Interviewer: The target is the ribonuclease P protein component: MLGFTKRSRLLNACDYQAVFAGPTARASHPNILLLARSNDLGCPRLGLVIAKKNVRQACQRNRIKRVIRESFRHQQDYIGSIDVIVLARRNLDQLSNPELFQLLSKQWRRLHKSQNKHDKADRISAQS

The starting nanobody, numbered sequentially, is: QVQLQESGGGLVQAGGSLRLSCAASGRASSLLGMGWFRQAPGKEREFVAAVDFVLEEPYYADSVKGRFTISRDNAKNTVFLQMNSLKPEDTAVYYCAGATRYGDVSRLGLYNYWGKGTQVTVSS

This is the structural model for those sequences.
């Protein structure tokens, strides 16, 4: 199970900062935030921010990270060419693994739609 | 760049309330977080409260949780610190801070813009 050839992880602080400073898509939920920026790589990359302030127990942070990575791997072709940061909000650890997978599935769809709206707006601006 | 201007400090009796304001100007839209730190004479500057602008979540030091409330106005240029049930231990210079990098809003080293500070004095 090696996604290393596609470079599926954000590598450094600059990659994260680029997404924070100039996002092109977002999907928001009371317990989780997905923030993304289009890239030119032809594949998605994933970054995680599962802060102790929002998920206190280390075992819960590790569980949540595993579920997010697994969900991302299943959705790579659908997500598209974007760098995505998944951020925990409060109470995310109250969701079970099935609930987390279902939530993330919905958020990948919302994120994809948000990126499509952004891409359409960019094409219209460039034609003007 | 970003300029931060505090207001609302002053003298108040123990048990009283005070509201601090911090207005951001310049490239204020570049801020990913804003918060309040305080420094009593002879002590290190310590975290009080902050808003993470990405997550849209407030955070508080344990010593002020339940008594202080941080909020952001709709224009997103100003944060407020409502300080209730003030104690003499709350006496300090309160500094507004702003960050253009994302990170732990409770950490002093995150912040690259600072106000001049406003004195809060709580009399016993």

All structures and binding outcomes here are computed, not measured.

I'm tempted to drop the binder variant with P58D, Y59W, Y102F and D104Y. Would I miss a better binder?

Designer: No, predicted binding falls sharply, and no reliable pose emerges. The substitutions remove D104's salt bridge to target K53 and alter two tyrosines: Y59, which hydrogen-bonds to target N54, and Y102, which lies against target F20 and L87. Any of these losses, or replacing the rigid P58, could matter.

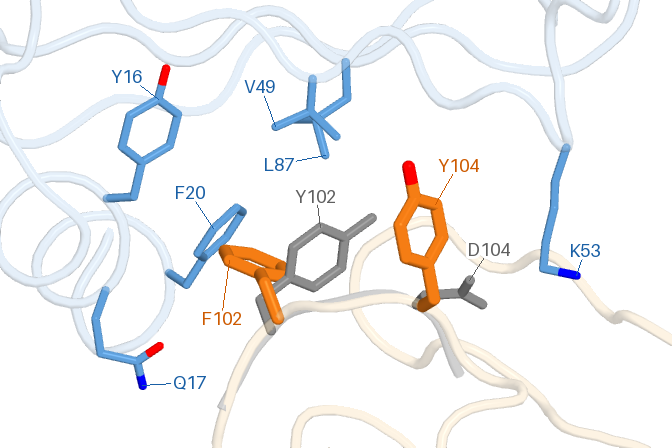
Y102F and D104Y overlaid on the earlier pose near target F20, K53 and L87, with old side chains gray, new ones orange and target residues blue. Throughout, dashed lines are the polar contacts of just the one model drawn; the text counts only contacts that most of the models share.

Interviewer: Classify L55M with R101L as affinity-enhancing, affinity-reducing or neutral.

Designer: Affinity-enhancing in the prediction, so this becomes the running best. In CDR2, methionine keeps leucine's contacts with target L33 and L87 and adds packing against R89. In CDR3, leucine rests against target Q17, which arginine only grazed. Binder V54 and E56 also gain bonds to target R26, while E57 loses its hydrogen bond to target N54. Neither substitution can claim the gain alone.

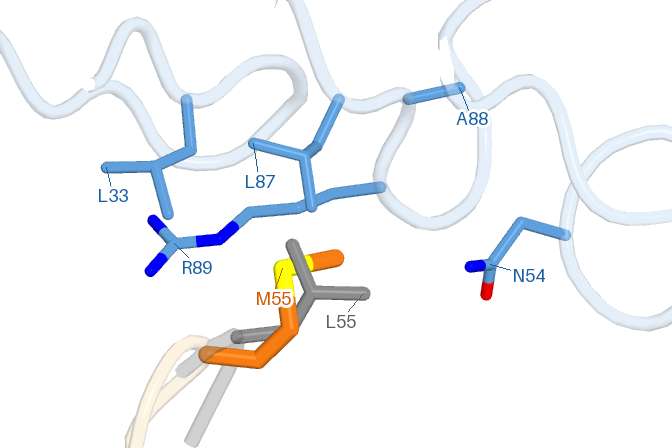
L55M beside target L33, L87 and R89.

Interviewer: Would L32K with S106E be worth keeping?

Designer: No, modelled binding declines steeply, leaving no dependable pose. L32 in CDR1 sits against target F20, while binder S106 has no steady contact. Trading a hydrophobic contact for a charge may hurt, but the glutamate could also contribute.

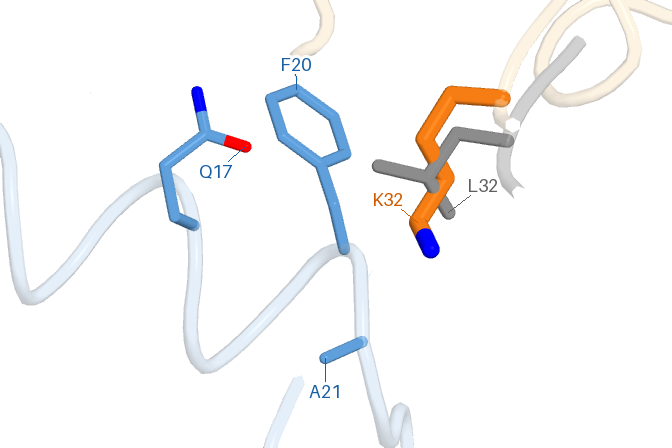
L32K near target Q17, F20 and A21.

Interviewer: True or false: L32K with L101R binds less tightly than the running best.

Designer: True, much less tightly by prediction. Lysine only brushes target F20 and A21, and arginine scarcely reaches Q17. The pose shifts, breaking E56's salt bridge to target R26 and T100's backbone hydrogen bond to target Q17. Giving up both leucines probably loosens the hold on this helix.

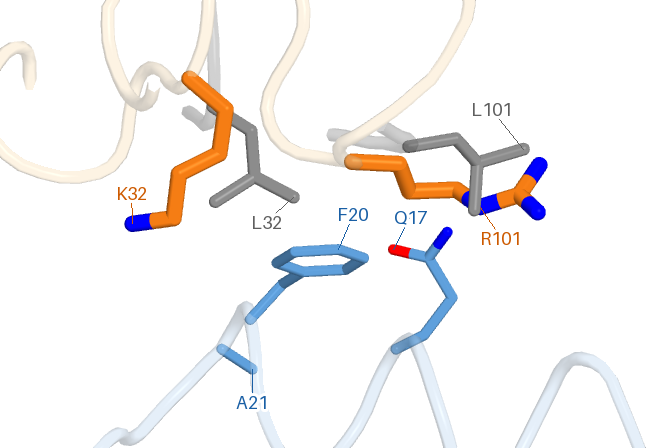
L32K and L101R beside target Q17, F20 and A21.

Interviewer: Does M55F with L101I strengthen the binder's hold?

Designer: No, expected binding is far weaker, with no trustworthy placement. A rigid ring may not fit where methionine meets target L33, L87 and R89, and isoleucine's branching may disturb the contact with target Q17.

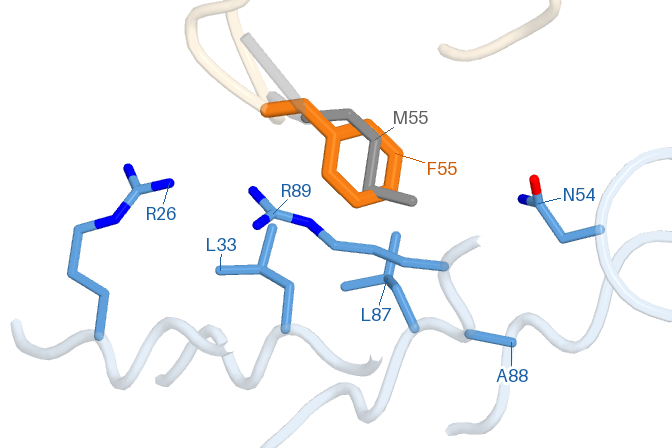
M55F near target L33, L87 and R89.

Interviewer: Evaluate the effect of L32K, G33S, M55L and E57Q together.

Designer: Predicted affinity increases, and all four carry forward. Q57 trades glutamate's salt bridge with target R89 for packing against it, and hydrogen-bonds to target N54 and the R90 backbone. An amide can both donate and accept hydrogen bonds, which may suit this spot. The restored L55 still contacts target L33 and L87.

Nearby, binder E56, P58 and Y59 gain bonds to target R89, R90 and N54, respectively, although the bonds to target R26 and T100's bond to target Q17 disappear. Binder K32 hardly meets the target and S33 has no steady contact, so lysine is tolerated here without being shown to help.

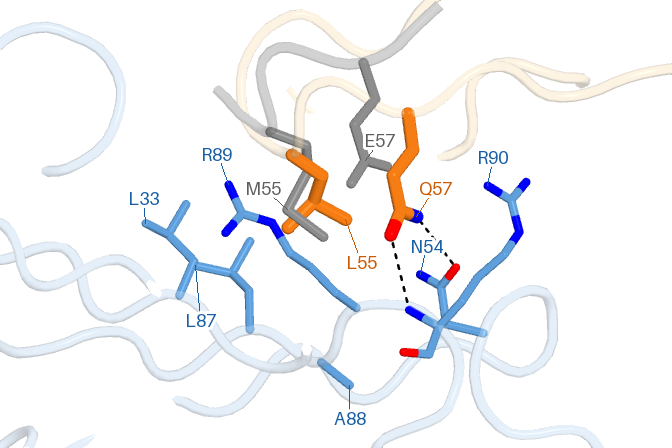
M55L and E57Q among target L33, N54, L87, R89 and R90.

Interviewer: Would dropping L55F with L101Y mean missing a better binder?

Designer: No, computed binding is much poorer, and the pose is uncertain. Both leucines become larger aromatics, which might crowd target L33 and L87 at one site and Q17 at the other.

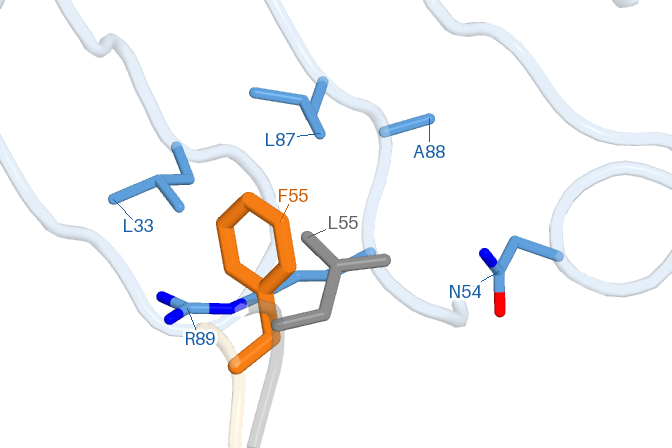
L55F overlaid on the earlier pose near target L33 and L87.

Interviewer: How would you classify V54W with P58T?

Designer: As affinity-enhancing in the model, making it the new running best. Valine contacted only target F20. Tryptophan spreads across target F20, P23, R26 and L35 and hydrogen-bonds to F20's backbone, while its own backbone bonds to R89. T58 retains proline's backbone hydrogen bond to target R90, and E56 loses its salt bridge to target R89. The broad indole ring plausibly explains the gain, though the substitutions aren't tested separately.

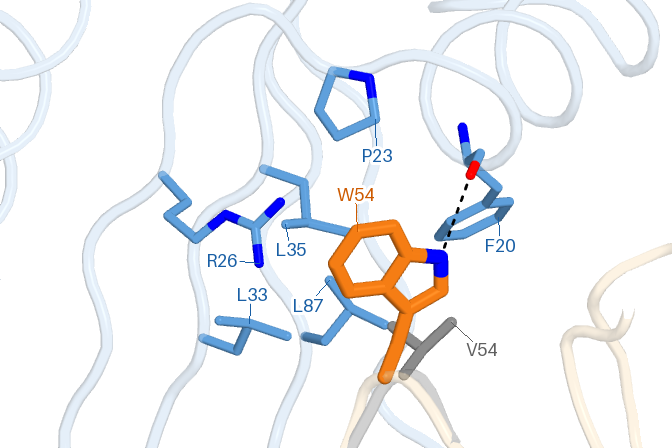
V54W beside target F20, P23, R26 and L35.

Interviewer: If L55S, L101F, Y102R and S106G were adopted, would they be worth keeping?

Designer: No, predicted binding drops heavily, without a credible pose. Serine and arginine seem poor replacements for L55 and Y102, which together cover hydrophobic target F20, L33 and L87. Phenylalanine adds bulk beside target Q17, and glycine removes the hydroxyl through which S106 now bonds to target K53.

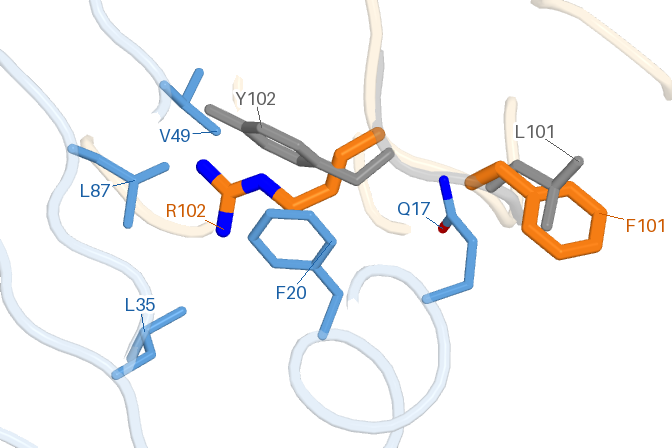
Y102R and L101F overlaid on the earlier pose near target Q17, F20 and L87.

Interviewer: True or false: L55V with S106F binds less tightly than the running best.

Designer: True, and the predicted loss is large. The shorter valine touches target L87 and R89 but no longer L33. Phenylalanine leans against target K53 but cannot make serine's hydrogen bond. Binder W54 also loses its hydrogen bonds, and Y59 its packing against target N54, suggesting that the disturbance spreads.

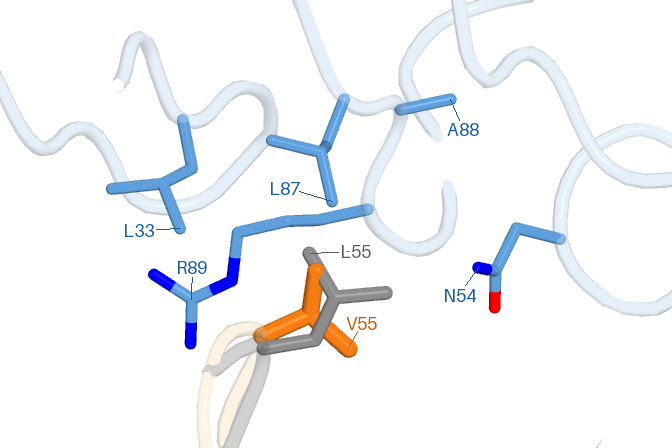
L55V near target L33, L87 and R89.

Interviewer: Does Y59F with S106R strengthen binding?

Designer: No, it is predicted to weaken greatly, with no convincing pose. The pair removes the hydroxyls that bond to target N54 and K53. Arginine also brings a positive charge near that lysine, which may repel it.

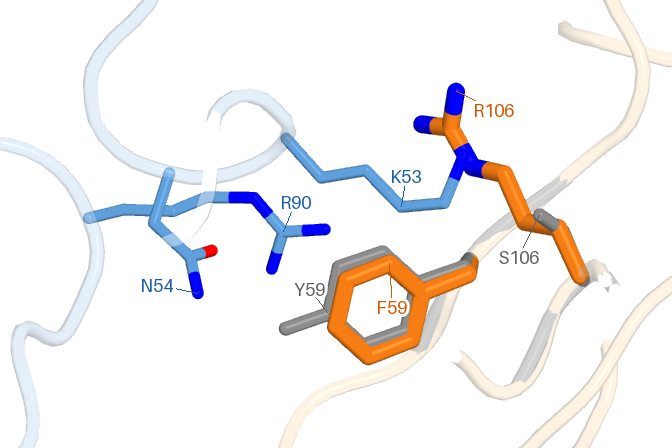
Y59F and S106R overlaid on the earlier pose near target K53, N54 and R90.

Interviewer: Evaluate the effect of K32R with D104S.

Designer: Computed affinity decreases sharply, and the binder has no reliable placement. K32 only skims target F20 and A21, and D104 now scarcely meets target K53, so the contacts don't explain this result.

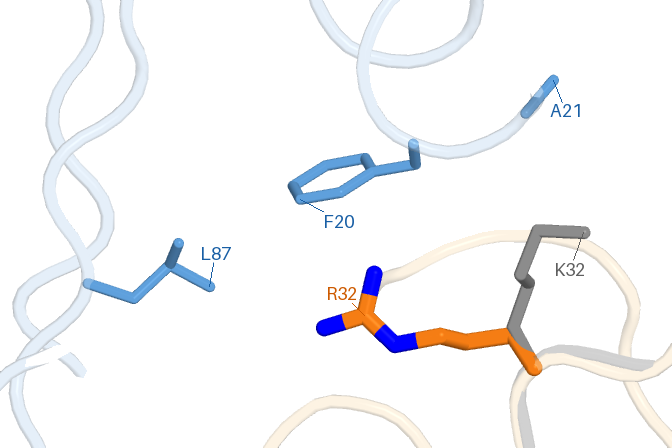
K32R overlaid on the earlier pose near target F20 and A21.

Interviewer: Suppose I drop L55P with T58S. Am I missing a better binder?

Designer: No, modelled binding is far worse, and the pose is unresolved. Proline constrains the backbone and lacks an amide hydrogen, so it could disrupt L55's backbone bond to target R89 as well as its hydrophobic packing. T58 bonds to target R90 through its backbone, which serine could in principle still do.

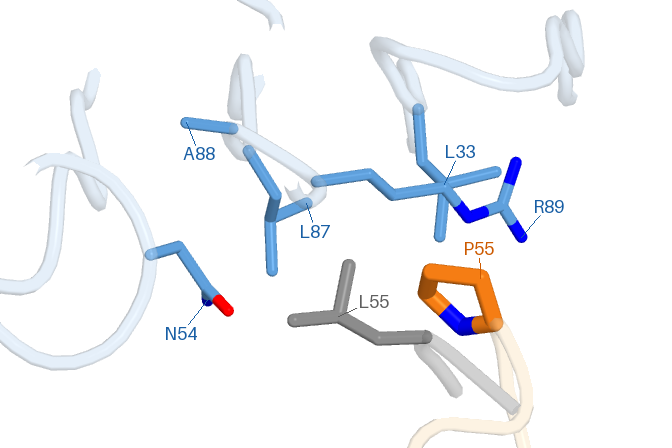
L55P overlaid on the earlier pose near target L33, L87 and R89.

Interviewer: Classify the combination of K32R, T58S, Y102Q and D104N.

Designer: Strongly affinity-reducing by prediction, with no dependable pose. Glutamine removes the Y102 ring that lies against target F20 and L87, a plausible cost. However, K32R, T58S and loss of D104 each appear in other losing variants, so the cause stays open.

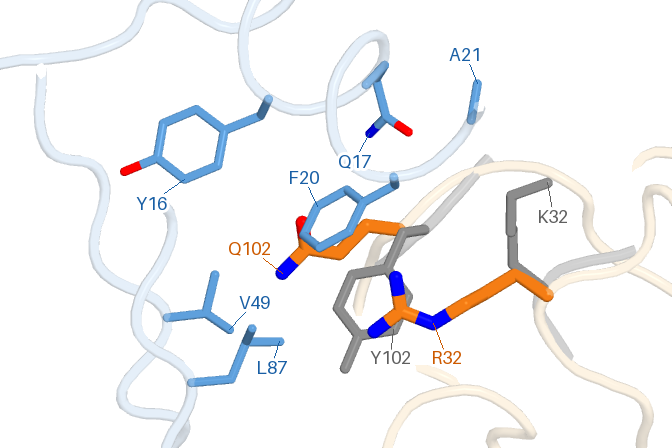
Y102Q and K32R overlaid on the earlier pose near target F20, A21 and L87.

Interviewer: Would L55F, T58H, Y59F and S106E be worth adopting?

Designer: No, expected binding falls a long way, and no clear pose forms. Phenylalanine at binder position 55 may again crowd target L33 and L87, histidine adds bulk, and Y59F removes the hydroxyl that bonds to target N54. Any attraction between glutamate and target K53 apparently cannot compensate.

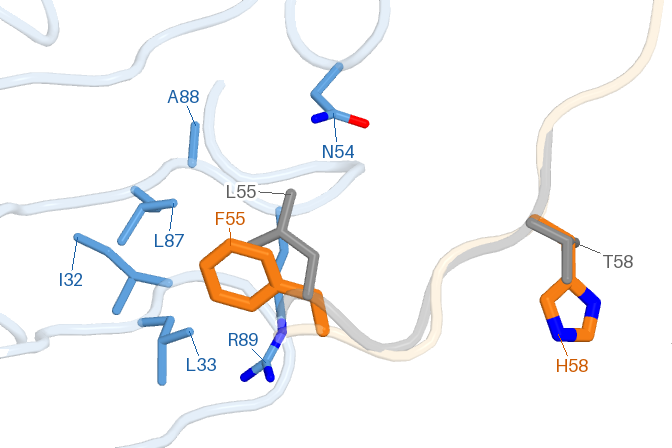
L55F and T58H overlaid on the earlier pose near target L33, N54, L87 and R89.

Interviewer: True or false: Y59S with L101D binds less tightly than the running best.

Designer: True, far less tightly in the model, which offers no trustworthy pose. Serine is probably too short to replace tyrosine against target K53, N54 and R90, and aspartate puts a charge where leucine rested on target Q17.

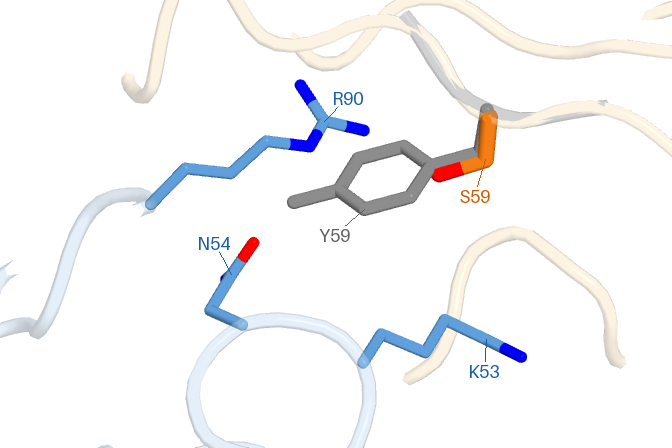
Y59S overlaid on the earlier pose near target K53, N54 and R90.

Interviewer: Which design is best overall?

Designer: The one carrying L32K, G33S, V54W, E57Q, P58T and R101L. Its predicted binding is far better than the starting nanobody's, and its interface is modelled with confidence.

Its sequence is: QVQLQESGGGLVQAGGSLRLSCAASGRASSLKSMGWFRQAPGKEREFVAAVDFWLEQTYYADSVKGRFTISRDNAKNTVFLQMNSLKPEDTAVYYCAGATLYGDVSRLGLYNYWGKGTQVTVSS

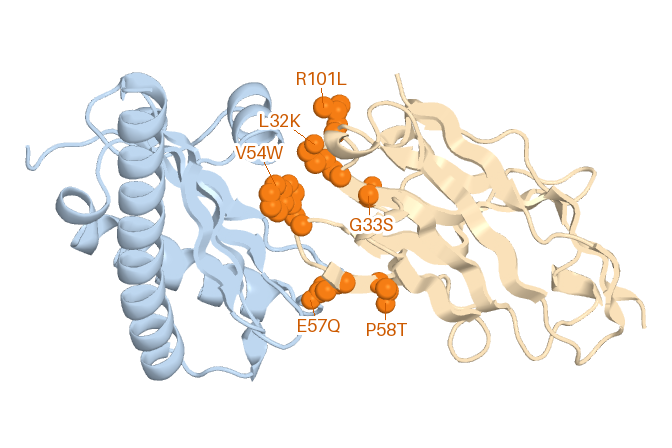
The final complex, with the target pale blue, the binder pale orange and side chains that differ from the start as orange spheres.

Interviewer: What does this target want from a binder?

Designer: The predictions favor an interface centered on CDR2. Binder position 54 suits a broad aromatic that covers target F20, P23, R26 and L35. Position 55 suits leucine or methionine against target L33 and L87, with its backbone free to bond to R89. Binder Q57 and Y59 offer an amide and a hydroxyl to target N54, while the backbone at 58 holds target R90. In CDR3, the predictions favor leucine at 101 against target Q17, tyrosine at 102 against target F20 and L87, and a small hydroxyl at 106 for target K53.

They disfavor variants that put phenylalanine, proline or a shorter side chain at 55, or that replace binder Y59, L101, Y102, D104 or S106. Because every trial combines substitutions, each of these preferences remains an inference.